# Tuning a minibinder against a four-helix bundle copper-binding protein

The target was a four-helix bundle copper-binding protein from Cyclobacteriaceae.

Target sequence: MKRNELIIKLQECANACFHCADACLHEKDVSHMATCIQTDQVCGSVCLTTSKVLSGTFKEVDDLIKYCAKICGICAEECGKHAHDHCQACAKSCQSCKEACHAYLNN

Starting minibinder, 66 residues: DLEDIERIQRAIRGSVEMAEEDIDEANLSPEIREMLKAEIRAQAQKQLDYLDELAEEVAEEEAAAQ

The two are predicted to dock like this:
Amino acid sequence: MKRNELIIKLQECANACFHCADACLHEKDVSHMATCIQTDQVCGSVCLTTSKVLSGTFKEVDDLIKYCAKICGICAEECGKHAHDHCQACAKSCQSCKEACHAYLNN
Amino acid sequence: DLEDIERIQRAIRGSVEMAEEDIDEANLSPEIREMLKAEIRAQAQKQLDYLDELAEEVAEEEAAAQ
């Protein structure tokens, strides 16, 4: 996984997470979506920050990418519990991002 | 309803605190920790502001129904 390819994956995942959190807030069952909203906010924020760090001049990024992969896994699991299309899309994006993080770290 | 909205707002604030503690325990540089925390706070504030607006709308609807 090249650095530029990981940046794109992180940005896509951040967008999916923020969209899912916003969509959850507009659901009629919003009170049942609290954990998903919280998880989406954290994961989206972590992915966005990681993409900014990778786009900059930071040299020591591996520990952040490991942390990001962990958070993406948690988000994929939480969002995957919900039947809403935006939750399922977010879960898929988070799983793909976690895999991209690990692929980057392995090379 | 208003009670559900307040419950979600408390949950969001609690998750920010938990995420900040988790970040402090991670093996990350202080600069990266602060970048993560700042982004988490900014995104949480957007959601809290939206919920404040929603609560105002619900309160207005309840008042209009009387």
């Amino acid at each position: 996984m090249k650095r530029n390819e990981l940046i794109i994956k992180l940005q896509e995942c951040a967008n999916a997470c923020f969209h899912c959190a916003d969509a959850c807030l507009h659901e009629k069952d919003v009170s049942h979506m609290a954990t998903c909203i919280q998880t989406d906010q954290v994961c989206g924020s972590v992915c966005l920050t990681t993409s900014k760090v990778l786009s900059g001049t930071f040299k020591e990024v591996d520990d952040l990418i490991k942390y990001c992969a962990k958070i993406c896994g948690i988000c994929a699991e939480e969002c995957g519990k919900h039947a809403h299309d935006h939750c399922q899309a977010c879960a898929k994006s988070c799983q793909s991002c976690k895999e991209a993080c690990h692929a980057y770290l392995n090379n | 309803d208003l009670e559900d909205i307040e419950r979600i707002q408390r949950a969001i604030r609690g998750s920010v605190e938990m995420a900040e503690e988790d970040i402090d325990e991670a093996n990350l540089s202080p600069e990266i920790r602060e970048m993560l925390k700042a982004e988490i706070r900014a995104q949480a504030q957007k959601q809290l502001d939206y919920l404040d607006e929603l609560a105002e709308e619900v309160a207005e609807e309840e008042a209009a129904a009387q």

The site on the target was mostly helical. It ran from L25, H26 and V30, across a partly polar middle around Q38, Q41 and S45, to a hydrophobic patch of V53, F58, L64 and Y67. The binder lay along it as two helices joined by a loop. All structures and effects on binding described here were computed, and none was measured.

Each trial mutated the parent sequence, meaning the best design up to that point.

## Trial 1

Q47->L with L54->Q was expected to enhance affinity. In the binder's second helix, Q47 had touched target L25 and Q41, whereas leucine retained only Q41. Position 54 had no stable partner in either form, and binder M35 lost target T49. The contacts did not explain the gain, but both mutations were carried forward.

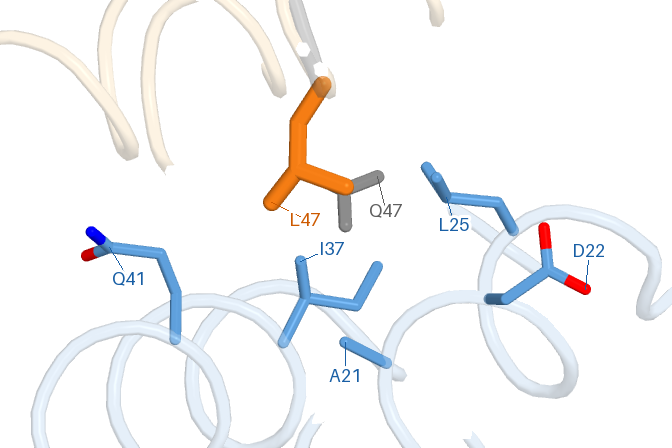
Q47->L near target L25, I37 and Q41, with the old side chain gray, the new one orange and target residues blue. These views use one predicted model apiece and draw its polar contacts as dashes; only those that persist from model to model count as bonds in the text.

## Trial 2

I8->L outperformed the parent sequence in silico and was kept. This first-helix side chain moved from target V30 to A34 and I37, while binder L28 gained target Y67. Leucine branches farther from the backbone than isoleucine, and that shape may have fitted the nonpolar surface better.

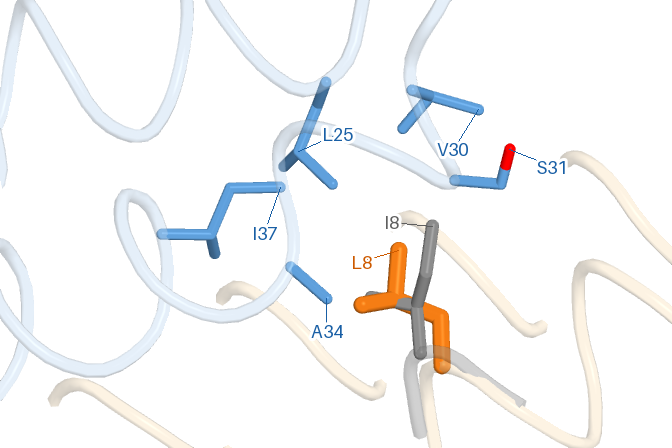
I8->L beside target V30, A34 and I37.

## Trial 3

The calculation strongly disfavored S15->E, I23->V and E39->D together. Positions 15 and 23 stayed against target Q38 and Y67, respectively. In the second helix, D39 kept the salt bridge to target K52 but traded packing against S45 and L48 for a hydrogen bond to T49. Glutamate's extra length may have mattered, although this mutation was not tested alone.

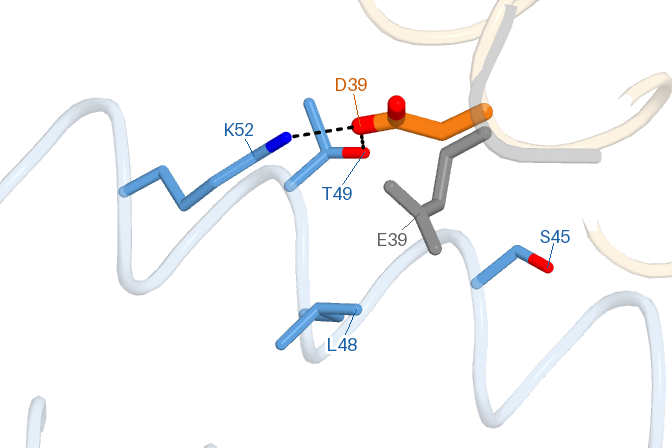
E39->D among target S45, L48, T49 and K52.

## Trial 4

L36->E, E39->A and Q43->H were expected to reduce affinity sharply. E36 hydrogen-bonded to target T50 but placed a charge beside nonpolar V46 and L64, where shedding water was probably costly. A39 lost the salt bridge to target K52 and only grazed the surface. H43 preserved the contacts with target F18 and Q41.

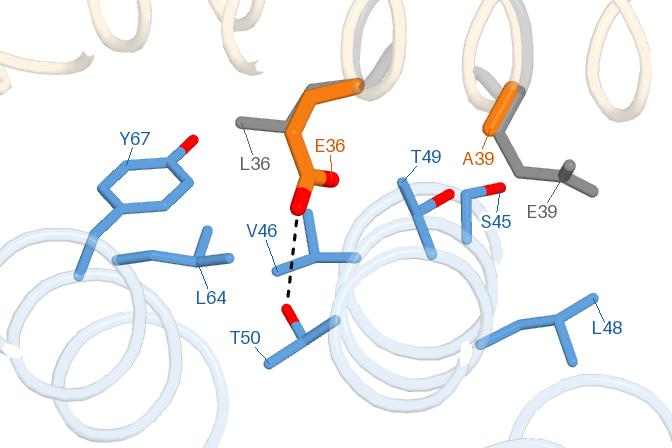
L36->E and E39->A with target S45, V46, L48, T49 and L64.

## Trial 5

L28->F made little difference in silico and was not adopted. Like leucine, the larger ring at this loop position rested against target D63, L64 and Y67. Binder D22 lost its links to target Y67 and K70, which may have offset any benefit of the aromatic surface.

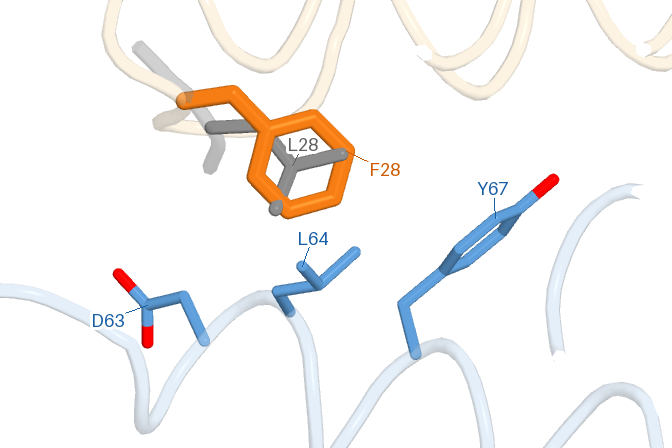
L28->F next to target D63, L64 and Y67.

## Trial 6

I23->V left predicted affinity about level, so the parent sequence stood. The smaller first-helix side chain still reached target Y67, although binder L28 no longer did. Isoleucine's extra methyl group appeared dispensable.

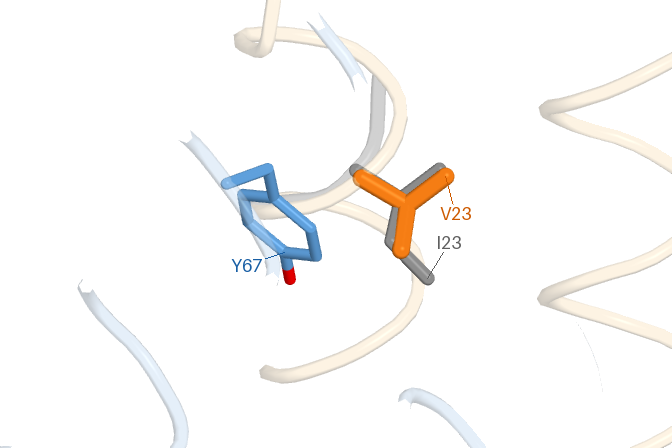
I23->V beside target Y67.

## Trial 7

D22->M, L36->E and L47->M underperformed by a wide margin in silico. M22 still touched target Y67 but lost the hydrogen bond to it and the salt bridge to K70. E36 hydrogen-bonded to target T49 and the V46 backbone while giving up L64 and Y67. M47 added target L25 and I37. As in trial 4, glutamate in a hydrophobic position was a plausible cause, though the accompanying mutations could have contributed.

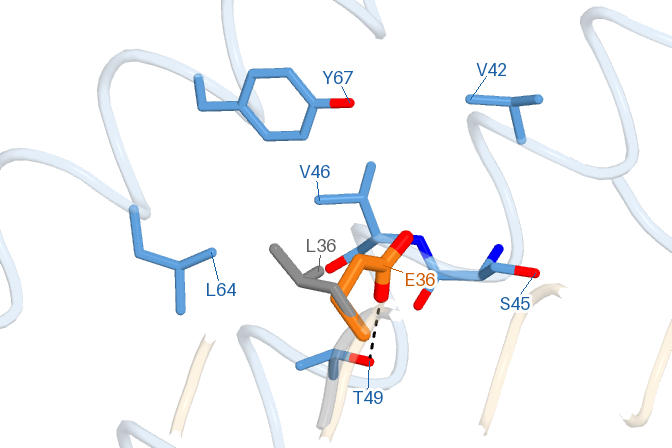
L36->E among target S45, V46, T49, L64 and Y67.

## Trial 8

E39->F with L51->M was heavily disfavored by the calculation. F39 kept target S45 and L48 and reached F18, but could not form the salt bridge to K52. M51 only brushed target L25, where leucine had packed, and binder L36 lost target L64. The added aromatic contact apparently could not make up for these losses.

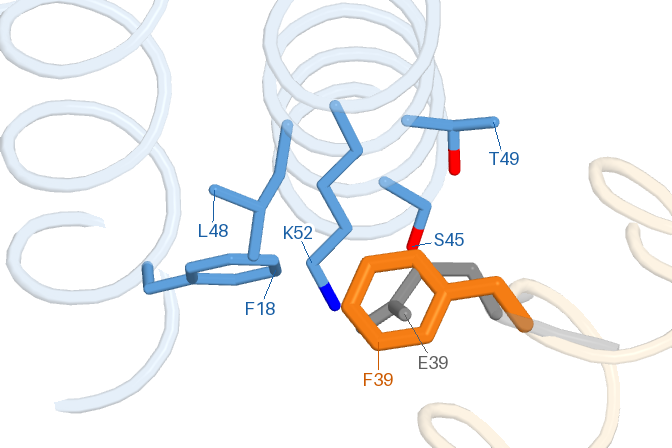
E39->F with target F18, S45, L48 and K52.

## Trial 9

N27->G, L28->F and Y50->K roughly matched the parent sequence in silico and were set aside. Glycine removed a hydrogen bond to target D63, F28 kept leucine's partners, and binder D22 again lost target Y67 and K70. K50 stayed against target L25 and exchanged its interactions with H26 for a salt bridge to the target's own D22, possibly an even trade.

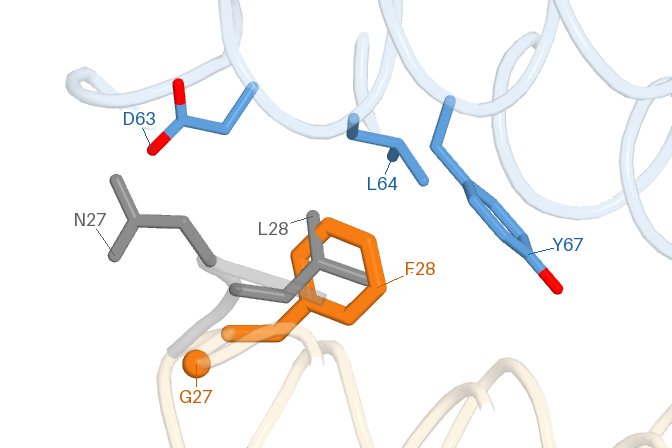
L28->F and N27->G near target D63, L64 and Y67.

## Trial 10

A large reduction in affinity was predicted for A19->K, L28->F and E39->P. The binder could not be placed reliably, so no new contacts could be read. Proline may have disrupted the second helix while removing the salt bridge to target K52, and lysine may have crowded target V42, where alanine had fitted. L28->F alone had been neutral.

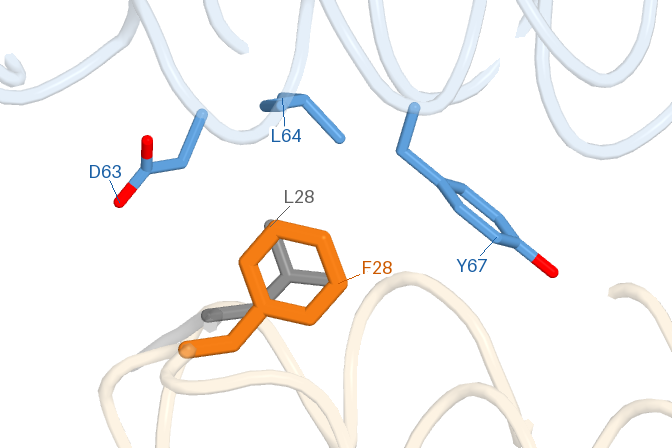
L28->F shown with target D63, L64 and Y67.

## Trial 11

A26->L with L51->K underperformed in silico. The loop residue still met target Y67, and K51 still met target L25, but binder D22 lost target Y67 and K70. That loss had also occurred in neutral trials, so bulk at position 26 or a charge beside target L25 may have contributed.

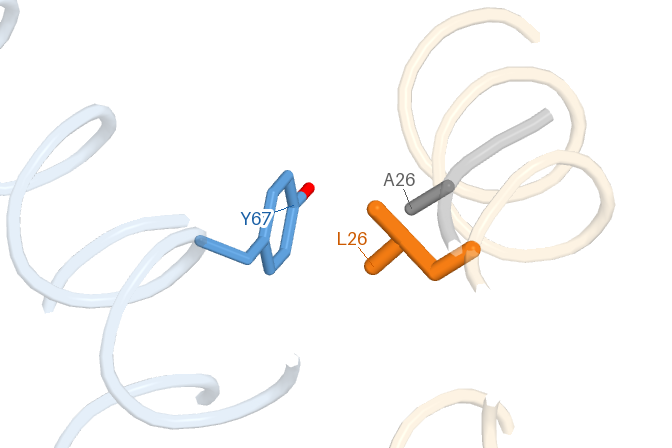
A26->L next to target Y67.

## Trial 12

The calculation was indifferent to L36->M, which was not kept. Methionine held target V46, T49 and Y67 but lost L64, and binder L28 lost target D63 and Y67. Set against the glutamate variants, this suggested that nonpolar character mattered more than exact shape at position 36.

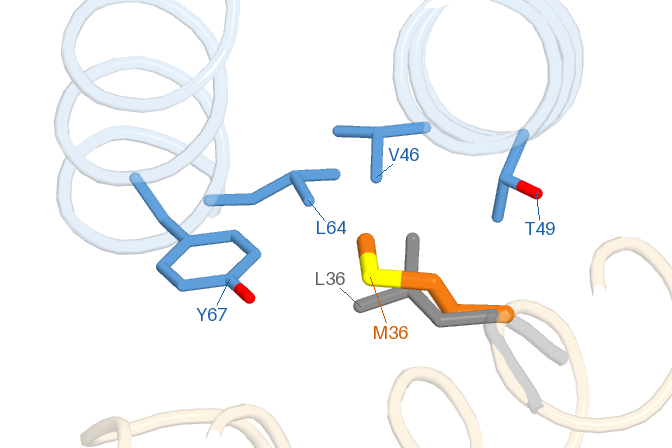
L36->M among target V46, T49, L64 and Y67.

## Trial 13

M18->R, A26->Q and L28->F were favored by the calculation, and all entered the parent sequence. In the first helix, M18 had lacked a stable partner, whereas the long, polar arginine hydrogen-bonded to target Q38. Q26 and F28 retained their predecessors' contacts around target Y67.

Binder D22 kept its hydrogen bond to target Y67 but lost K70. Binder N27 lost its hydrogen bond to target D63, and binder L36 lost target Y67. The arginine contact offered a possible reason for the gain, but neither M18->R nor A26->Q was tested alone, so the credit belonged to the set.

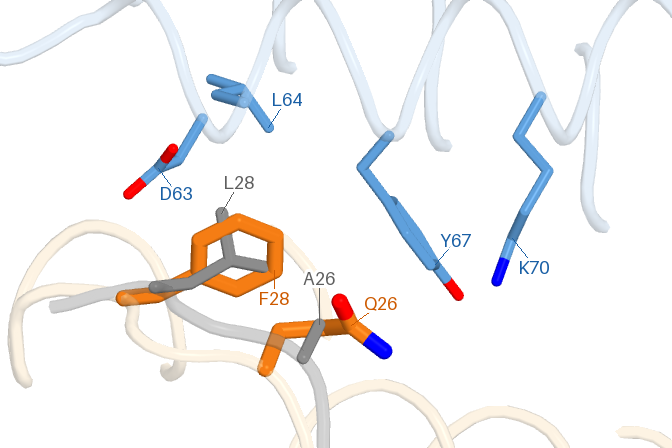
L28->F and A26->Q with target D63, L64, Y67 and K70.

## Trial 14

F28->W, E39->P and I40->M were expected to reduce affinity greatly. No dependable binding arrangement emerged, leaving it unclear whether tryptophan could fit beside target Y67 or methionine beside target Q41 and S45. The proline shared with trial 10 suggested damage to the second helix, since proline lacks the backbone hydrogen that helical bonding requires.

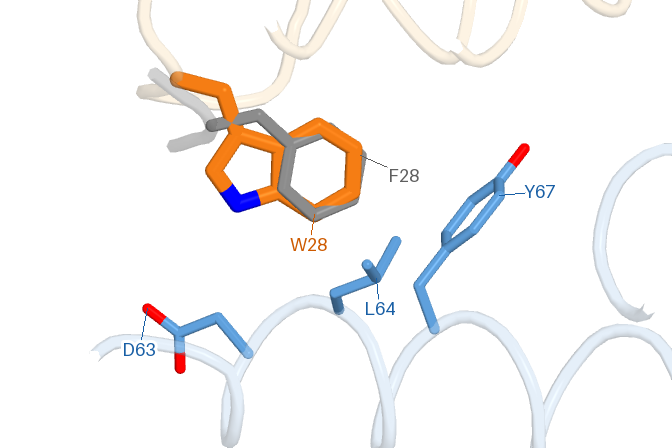
F28->W shown with target D63, L64 and Y67.

## Trial 15

I23->V, retried in the updated parent sequence, was again neutral in silico and was not retained. Valine maintained the contact with target Y67, supporting the idea that either branched side chain sufficed.

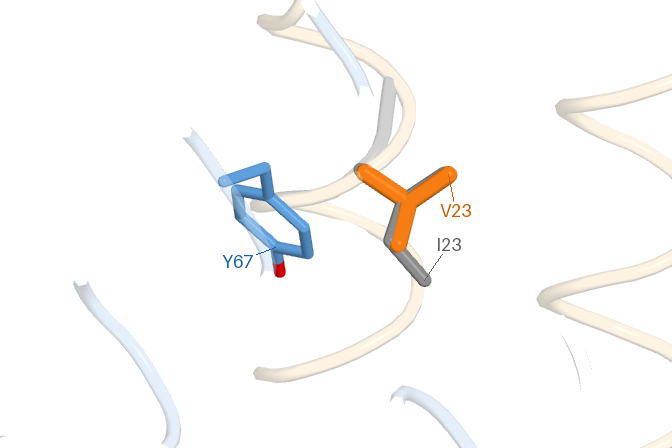
I23->V alongside target Y67.

## Trial 16

L8->V, Y50->K and E53->V brought no clear change in predicted affinity and were dropped. V8 shifted from target A34 and I37 to V30 and S31, while binder I12 picked up target I37. K50 again swapped target H26 for target D22, and position 53 stayed out of contact. Binder R18 lost its hydrogen bond to target Q38, suggesting that this bond was dispensable or was compensated for here.

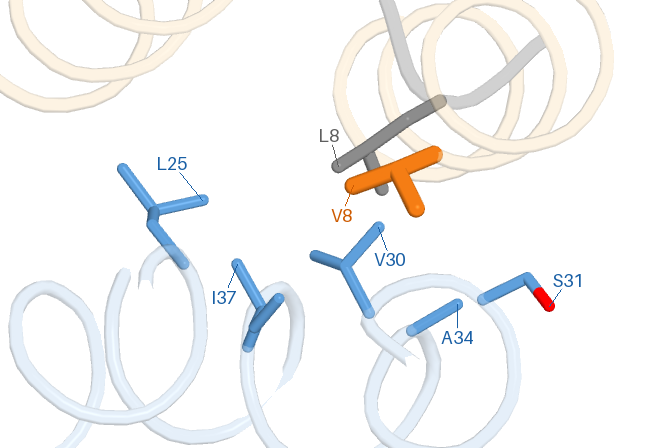
L8->V near target V30, S31, A34 and I37.

## Trial 17

I12->L with V58->A performed about as well as the parent sequence in silico and did not replace it. L12 settled against target Q38, which isoleucine had only skimmed, and binder D22 regained its salt bridge to target K70. Position 58 had no lasting contact before or after. Extra contacts thus did not guarantee a predicted gain.

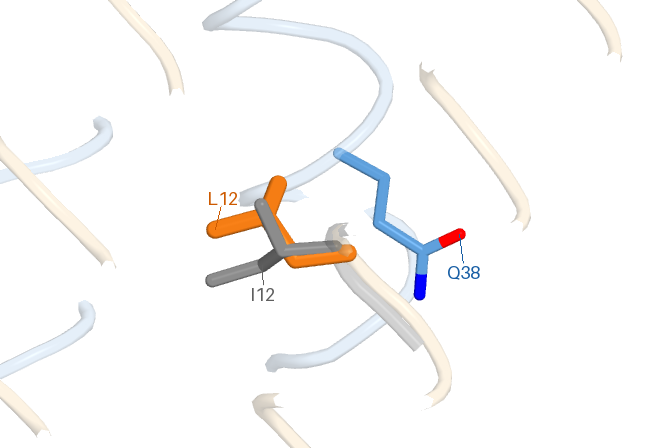
I12->L beside target Q38.

## The resulting design

The best design came from trial 13 and carried I8->L, M18->R, A26->Q, L28->F, Q47->L and L54->Q. It far outperformed the starting design in silico, and its interface was predicted with confidence.

Final sequence: DLEDIERLQRAIRGSVERAEEDIDEQNFSPEIREMLKAEIRAQAQKLLDYLDEQAEEVAEEEAAAQ

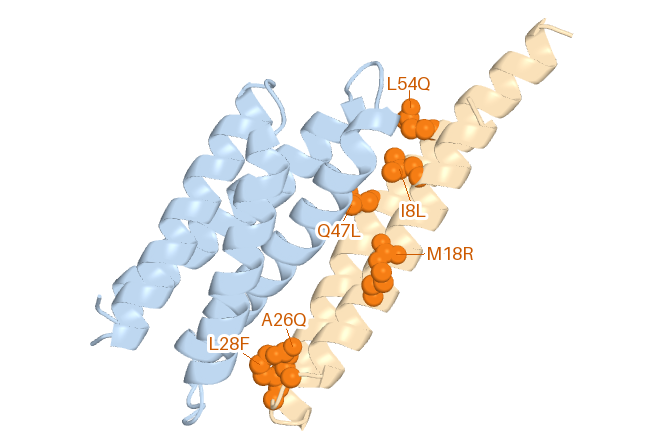
The final complex, with the target pale blue, the binder pale orange and side chains that differ from the start as orange spheres.

## What this target wants from a binder

The predictions favored nonpolar side chains over the target's hydrophobic patch. Binder I32 and M35, never varied, covered target V53 and F58. Leucine or methionine at binder position 36 met target V46 and T49, while isoleucine or valine at 23 and leucine or phenylalanine at 28 lay around target Y67. At the other end, leucine at binder position 8, against target A34 and I37, gave the only gain traced to a single mutation. Binder L47 met target Q41, and binder Y50 and L51 covered target L25, with lysine tolerated at 50 in combinations.

Among polar residues, the predictions favored keeping glutamate at binder position 39, where it both packed against target L48 and paired with K52. Binder R18 near target Q38 and Q26 near target Y67 were favored as a set with binder F28. The salt bridge from binder D22 to target K70 appeared optional.

The calculations argued against glutamate at binder position 36 and against replacing E39, especially with proline. Those mutations always came with others, so their individual blame remained an inference, but every design carrying one was predicted to bind far more weakly.